The target is a bacterial DUF433 domain-containing protein.

Target sequence: MNWRDYITTDSKILNGKPIIKSTRISVELILELFALGWTYEMIFESYPQLSIEQIRSVFLFLKENLETDRYFSFAKTA

Starting minibinder sequence: MLVEIVIRYLDDGEPKVKRWIIEDDKLDDIAEELKRYIDRYMSGGNGIDSANMYFNPIRVAIDRRVPLLSLSALNATITVRLLNQ

Here is the predicted structure of the unmutated complex.
Amino acid sequence: MNWRDYITTDSKILNGKPIIKSTRISVELILELFALGWTYEMIFESYPQLSIEQIRSVFLFLKENLETDRYFSFAKTA
Amino acid sequence: MLVEIVIRYLDDGEPKVKRWIIEDDKLDDIAEELKRYIDRYMSGGNGIDSANMYFNPIRVAIDRRVPLLSLSALNATITVRLLNQ
């Protein structure tokens, strides 16, 4: 599974925050709901157009960003 | 059962609050107004379809009796809280 098939950015949508392709649903919103204890069932009830692969891609995207330090920058003062 | 919906937002840098108290089956009575606030302050002003991305989980939370939902984005935080206990 490759998250690049499911996650993108668009400067005209949410100021370029990562979103699920073909939707305006941000990666951040999905993560926020899971952090609040929401289940997959509640997520799919909110967004019936989503698939399990789209949700899984959110986590693969984050995992890769943590591995490469691209999303969480530990500041290096210039 | 009563539900409190609060949006705390920044309007030109000034903090403001809008609050609704509704029965749990009356979300649609305020939906258009609520979506306008979401559209302006949370989803970047890109129209009602973008506001639905935050509105839909609010409906689900009320339907499923979630005691507290808090969503934050851009210039605002929405909280949705059950008041009957």

Every structure and every effect on binding described here was predicted by computation, not measured.

## Mutant 1: L69→P

Relative to the starting design, the first parent sequence, L69→P was predicted to bind about the same. In the binder's third strand, L69 had rested against target W38; proline instead met target E32, L33 and L36. The pose shifted, bringing binder V66 against target W38 and M42 while separating binder Y54 from target L29. Gains and losses may have balanced, and the edit was not kept.

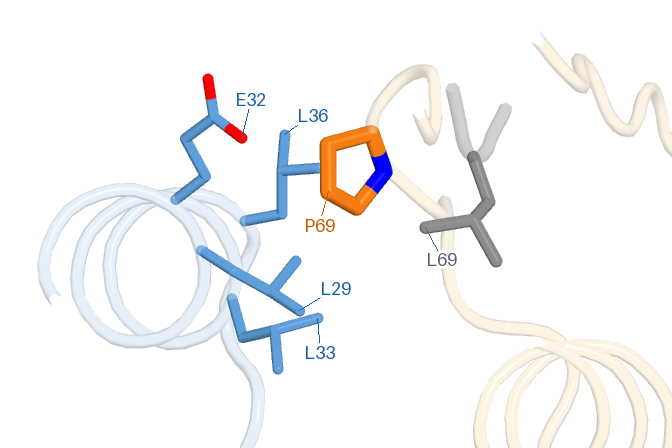
L69→P near target L29, E32, L33 and L36, with the old binder laid onto the new pose (old side chain gray, new one orange, target residues blue). In every panel, a dashed line is a polar contact in that particular model; some don't hold up in repeat predictions, and the text doesn't count them.

## Mutant 2: M53→V

Judged against the parent sequence, the M53→V mutant had a firmer predicted hold on the target. In the binder's second helix, valine preserved methionine's packing against target R24 and I25 and its backbone hydrogen bond to target Y47, but gave up the packing against Y47. The contacts did not explain the gain, though a compact, less flexible side chain may have been easier to seat. This mutant became the parent sequence.

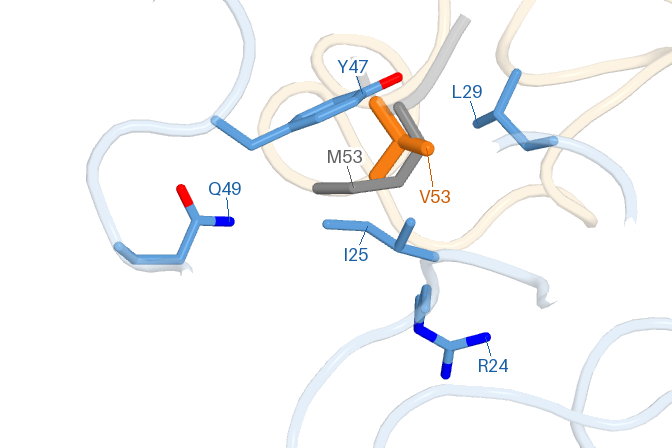
M53→V beside target R24, I25, L29, Y47 and Q49.

## Mutant 3: A61→L

Carrying A61→L, the modelled complex appeared less stable than that of the parent sequence. Alanine in the second helix had sat against target W38, whereas the larger leucine only grazed it. A methyl group probably suited the close approach to this broad aromatic ring better than a branched chain did. Alanine was retained.

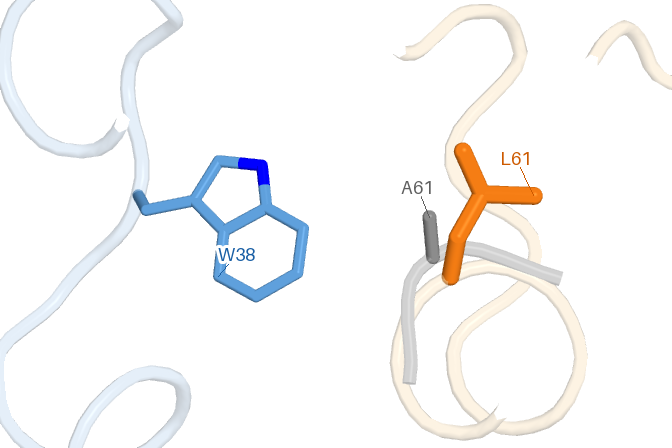
A61→L beside target W38.

## Mutant 4: R64→I, S70→Q, A73→Q

Together, R64→I, S70→Q and A73→Q left a far weaker predicted binder, and were discarded. In the parent sequence, R64 of the second helix had formed salt bridges with target E41 and E45 and leaned on M42, while binder S70 and A73, in the third strand, scarcely reached the target. The mutant could not be placed reliably, so its contacts were unknown. Losing a polar partner for the glutamates was a plausible cause, but was not isolated.

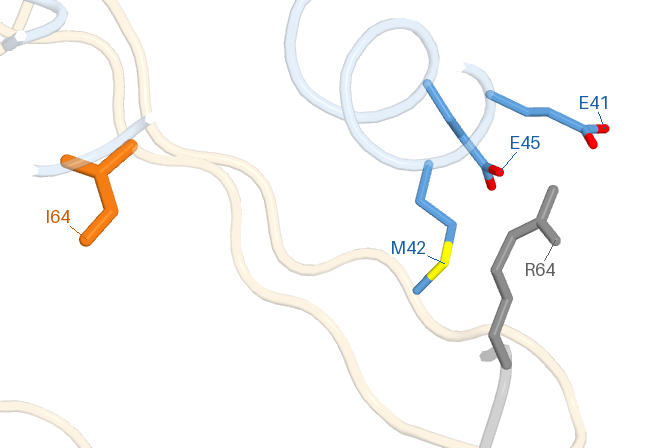
R64→I near target E41, M42 and E45, with the mutant laid onto the earlier design's pose.

## Mutant 5: A61→Y

Engineered into the parent sequence, A61→Y greatly loosened predicted binding. Tyrosine still lay against target W38, so no lost contact accounted for the result. Aromatic rings often pair favorably, but this outcome and that of leucine suggested little room for bulk at this point on the helix. Alanine again stayed.

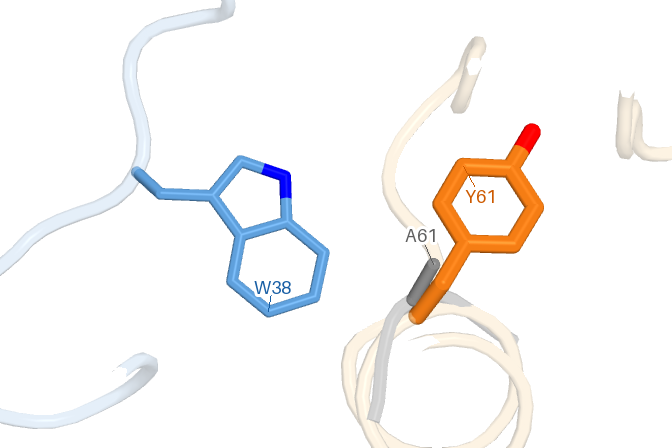
A61→Y beside target W38.

## Mutant 6: S43→M, N46→L, D63→R

Relative to the parent sequence, the combination of S43→M, N46→L and D63→R was predicted to bind better. In the first helix, serine had only brushed target R24, whereas methionine lay against both L14 and R24. In the following loop, leucine kept asparagine's contact with target R24 and added I13. In the second helix, arginine replaced a negative charge near target E45 with a salt bridge.

Broader nonpolar contact and better charge pairing were both reasonable explanations, which this mutant alone could not separate. All three edits joined V53 in the new parent sequence.

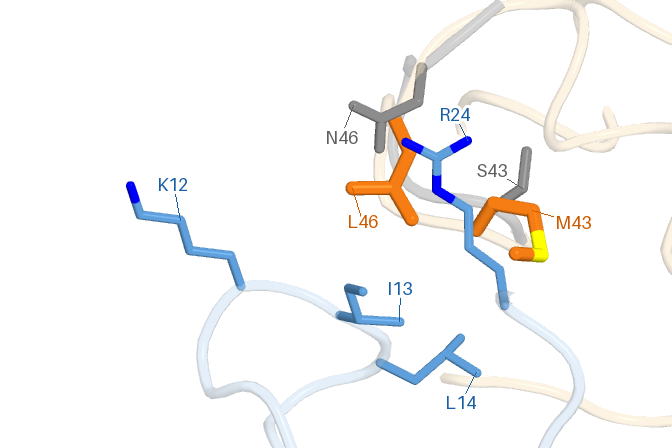
N46→L and S43→M beside target K12, I13, L14 and R24.

## Mutant 7: S70→T

Judged against the parent sequence, the S70→T mutant's computed hold was neither firmer nor looser. Like serine, threonine at this third-strand position only skimmed target E32 and L36, so its extra methyl group apparently had little to bury. The edit was not kept.

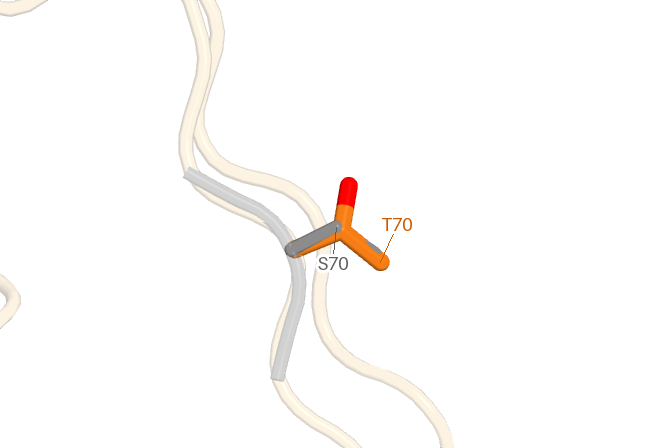
S70→T, with no target residue close enough to be drawn.

## Mutant 8: M43→R, N56→Q, L71→I

With M43→R, N56→Q and L71→I, the predicted complex appeared far less stable than that of the parent sequence. Arginine gained a hydrogen bond to the backbone of target R24 but lost methionine's contact with L14. Glutamine, in the second helix, still touched target S46 but lacked asparagine's hydrogen bond to its backbone. Isoleucine, in the third strand, kept target L29 and lost E32. Binder L46 also parted from target R24. With losses so scattered, no single edit could be blamed, and none was kept.

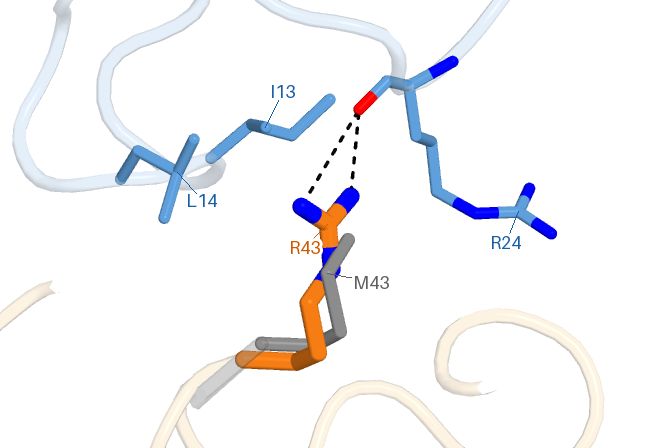
M43→R beside target I13, L14 and R24.

## Mutant 9: V60→S, S70→K, L71→I

The edits V60→S, S70→K and L71→I left a weaker predicted binder. In the second helix, V60 had nestled among target W38, E45 and S46; serine kept W38 and hydrogen-bonded to S46, but no longer reached E45. Binder K70 remained peripheral, I71 made only slight contact with target L29, and binder M43 lost target L14. The new hydrogen bond may not have repaid the reduced packing. The parent sequence stood.

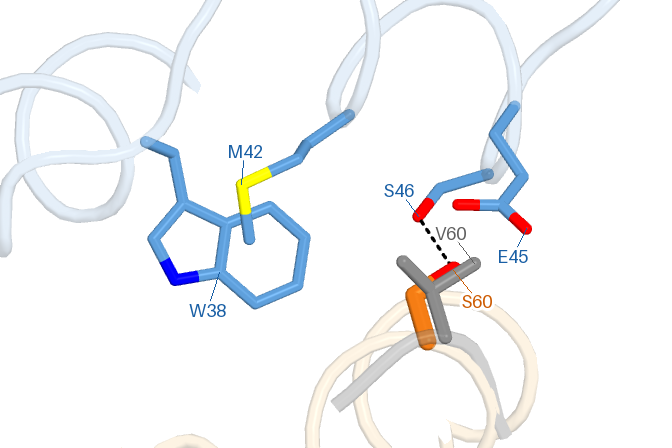
V60→S beside target W38, M42, E45 and S46.

## Mutant 10: M43→S

Introduced alone into the parent sequence, M43→S loosened predicted binding. Methionine had spanned target L14 and R24, while serine made no lasting contact; binder L71 also lost target L29 and E32. This reversal isolated one edit from mutant 6 and showed that M43 contributed, probably because its long nonpolar chain reached a surface that serine could not. Methionine was retained.

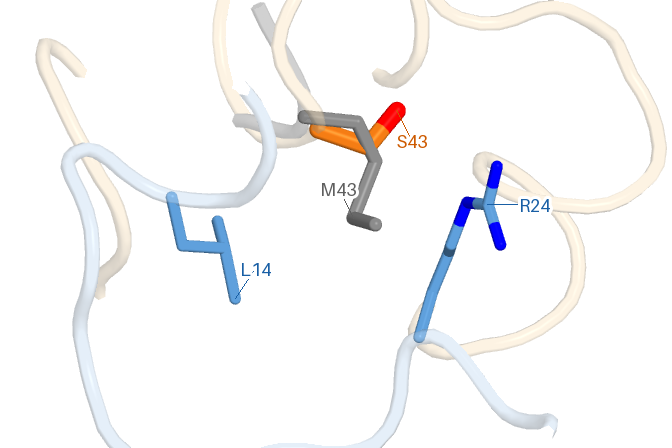
M43→S beside target L14 and R24.

## Mutant 11: L46→P, V60→A, R64→M

Relative to the parent sequence, the mutant with L46→P, V60→A and R64→M was predicted to bind far worse. Proline kept target R24 but lost I13, alanine kept target W38 but lost E45 and S46, and methionine kept target M42 but could not replace the salt bridge to E45. Thinner contact in both the loop and the second helix probably added up, although each edit's share was unknown. None was carried forward.

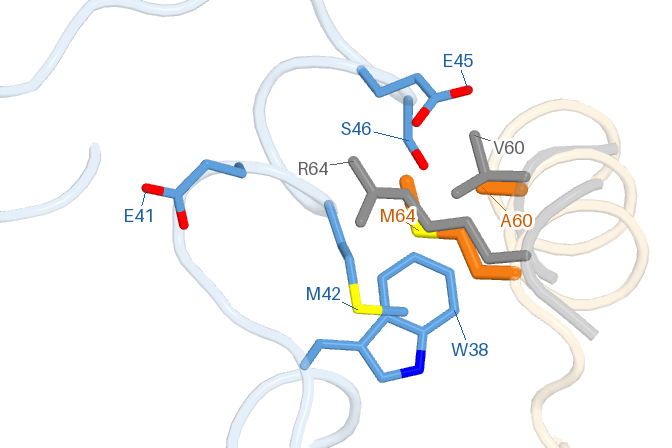
V60→A and R64→M beside target W38, E41, M42, E45 and S46.

## Mutant 12: L46→Q, R63→N, L74→D

With L46→Q, R63→N and L74→D, the predicted hold was about as firm as that of the parent sequence. Glutamine traded contact with target I13 for hydrogen bonds to R24 and the backbone of K12. Asparagine gave up the salt bridge to target E45. At binder loop position 74, aspartate exchanged packing against target L14 and N15 for a salt bridge with K17, while approaching the like-charged E28. The new polar bonds may have offset the losses. The edits were not kept.

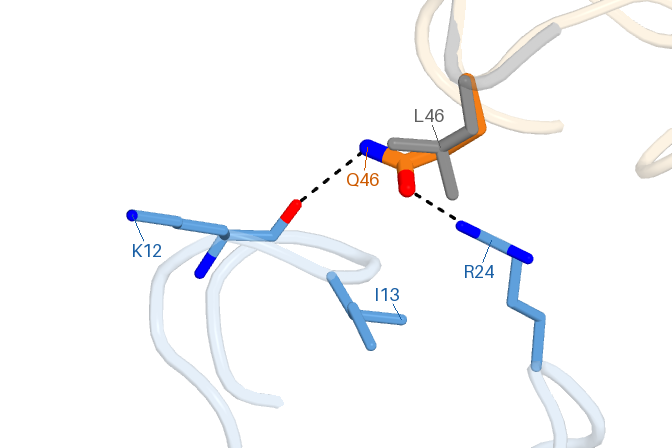
L46→Q beside target K12, I13 and R24.

## Mutant 13: N52→D

Carrying N52→D, the modelled complex appeared about as stable as that of the parent sequence. Both side chains, in the second helix, made only glancing contact with target Y47, so the added charge probably lay too far out to matter. Asparagine stayed.

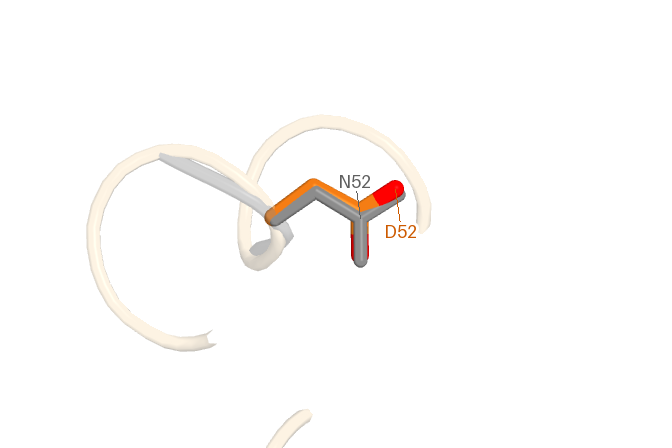
N52→D, with no target residue near enough to be shown.

## Mutant 14: N56→R

N56→R left an about equally good predicted binder. Arginine preserved both the packing against target S46 and the hydrogen bond to its backbone, and also reached target P48. The position could therefore accept a longer side chain, perhaps because the hydrogen bond survived, as it had not with glutamine. The edit was not adopted.

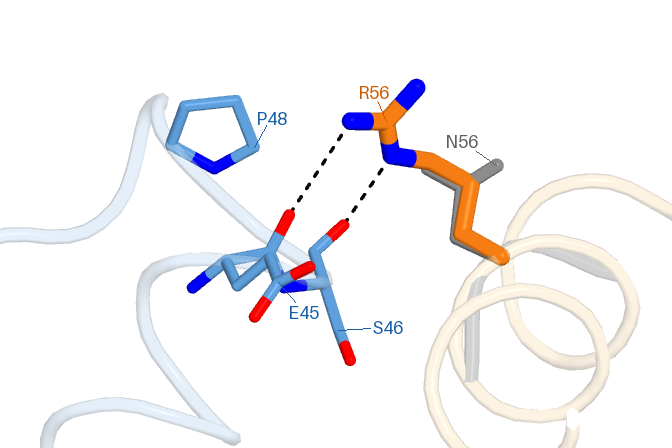
N56→R beside target E45, S46 and P48.

## Mutant 15: L71→R

Engineered into the parent sequence, L71→R roughly preserved predicted binding. Leucine's packing against target L29 and E32 gave way to a backbone hydrogen bond to E32. Binder S70 and S72 gained hydrogen bonds to target E32 and K17, respectively, and binder V66 replaced L69 against target W38. As in mutant 1, the third strand seemed able to find an equivalent arrangement. Leucine stayed.

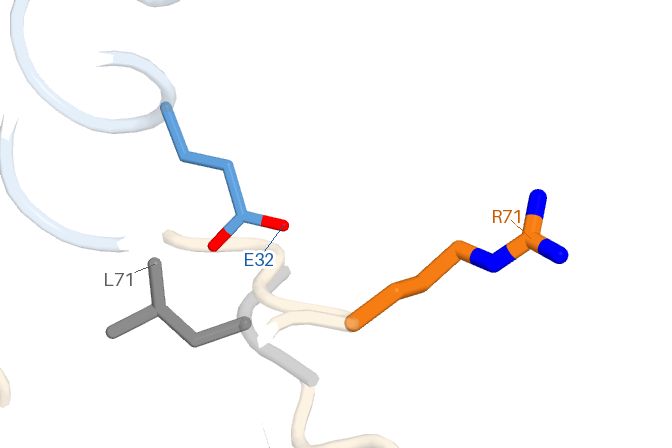
L71→R near target E32, with the old binder laid onto the new pose.

## Mutant 16: V53→A, S72→D, L74→F

Relative to the parent sequence, the combination of V53→A, S72→D and L74→F was expected to bind about the same. Alanine lost the packing against target R24 and I25 but kept the backbone hydrogen bond to Y47. Aspartate gained a backbone hydrogen bond to target E32, at the price of bringing like charges together. Phenylalanine retained target L14 and N15 and added K17. These effects may have cancelled, and the parent sequence was unchanged.

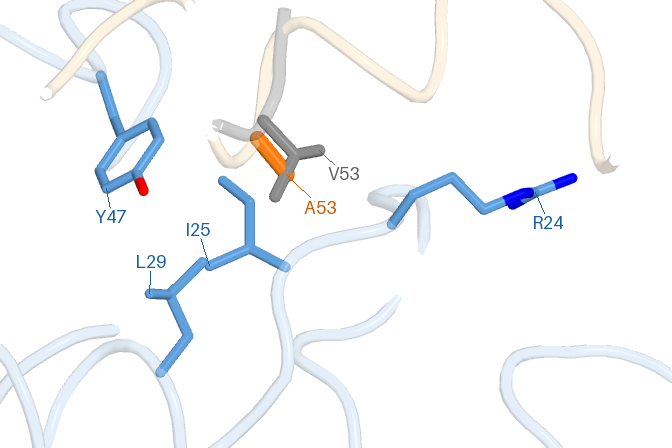
V53→A beside target R24, I25, L29 and Y47.

## Mutant 17: M43→I, V53→F, A61→W

With M43→I, V53→F and A61→W, the computed hold was far looser than that of the parent sequence. Isoleucine kept target L14 but lost R24. Phenylalanine added packing against target T23 and Y47, and tryptophan reached target L36 as well as W38, while binder L69 lost W38. Wider contact did not ensure a better fit. Mutants 3 and 5 made bulk at position 61 a likely cause, though the other edits may have contributed. All were discarded.

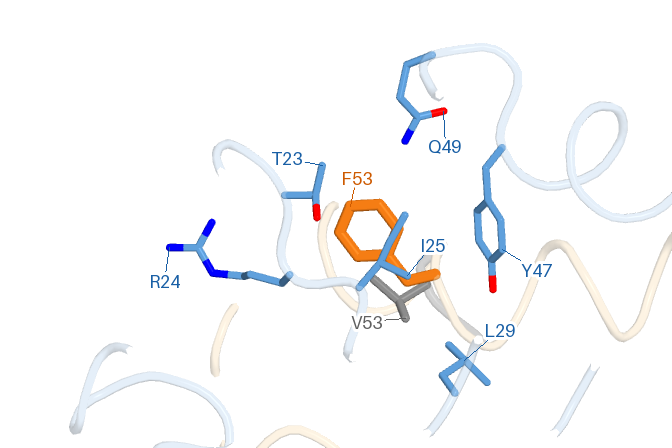
V53→F beside target T23, R24, I25, L29, Y47 and Q49.

## Mutant 18: E33→D

Carrying E33→D, the predicted complex appeared about as stable as that of the parent sequence. The edit shortened a side chain in the binder's first helix without changing its charge, and neither version steadily touched the target. It was not kept.

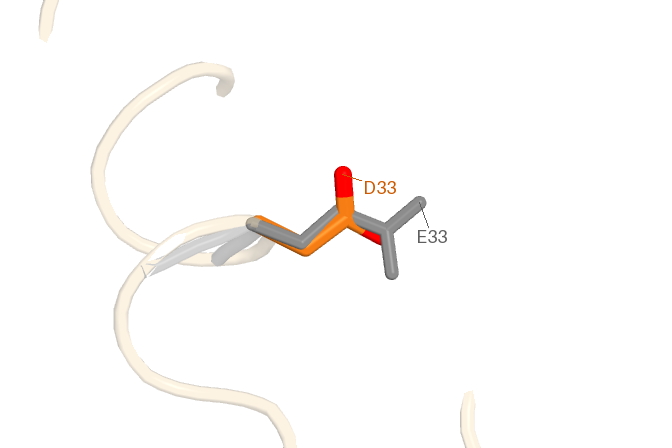
E33→D, with no target residue close enough to appear.

## Mutant 19: R64→Y

R64→Y left a binder predicted to be about as good as the parent sequence. Tyrosine kept the contact with target M42, lay against E45, and replaced the salt bridge with hydrogen bonds to E41 and E45. A positive charge thus seemed dispensable if the side chain could still donate hydrogen bonds, which isoleucine and methionine could not. Arginine was retained.

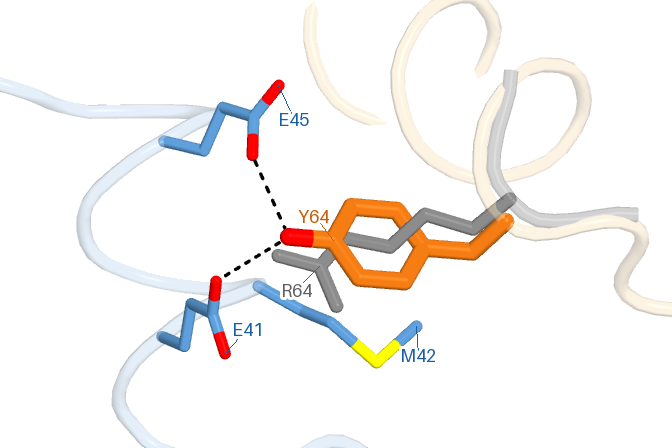
R64→Y beside target E41, M42 and E45.

## The final design

The best design overall was mutant 6, which carried S43→M, N46→L, M53→V and D63→R. It was predicted to bind far better than the starting design, and its interface was modelled with confidence.

Final sequence: MLVEIVIRYLDDGEPKVKRWIIEDDKLDDIAEELKRYIDRYMMGGLGIDSANVYFNPIRVAIRRRVPLLSLSALNATITVRLLNQ

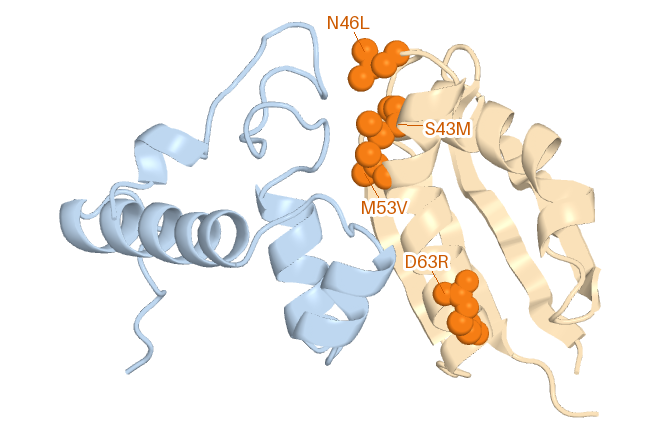
The whole final complex, with the target pale blue, the binder pale orange and the side chains that differ from the start as orange spheres.

## What the target wants from a binder

The predictions favored a second helix that fitted closely against target W38 and the stretch from M42 to Y47. Binder P57, V60 and A61 covered W38, while N56 hydrogen-bonded to the backbone of target S46. Valine was preferred to methionine at binder position 53, beside target R24 and I25. Position 64 suited a large hydrogen-bond donor, arginine or tyrosine, facing the target's glutamates.

Around target I13, L14 and R24, the predictions favored a long nonpolar side chain, methionine, at binder position 43. Binder L46 and the salt-bridging R63 belonged to the best design, but neither was shown to be essential. Binder positions 69 and 71 offered nonpolar contacts yet tolerated quite different side chains.

The clearest things to avoid were bulk at binder position 61 and a return to serine at 43. Shrinking V60 or making position 64 nonpolar also accompanied weaker predicted binding, although those edits were tested only in combination with others.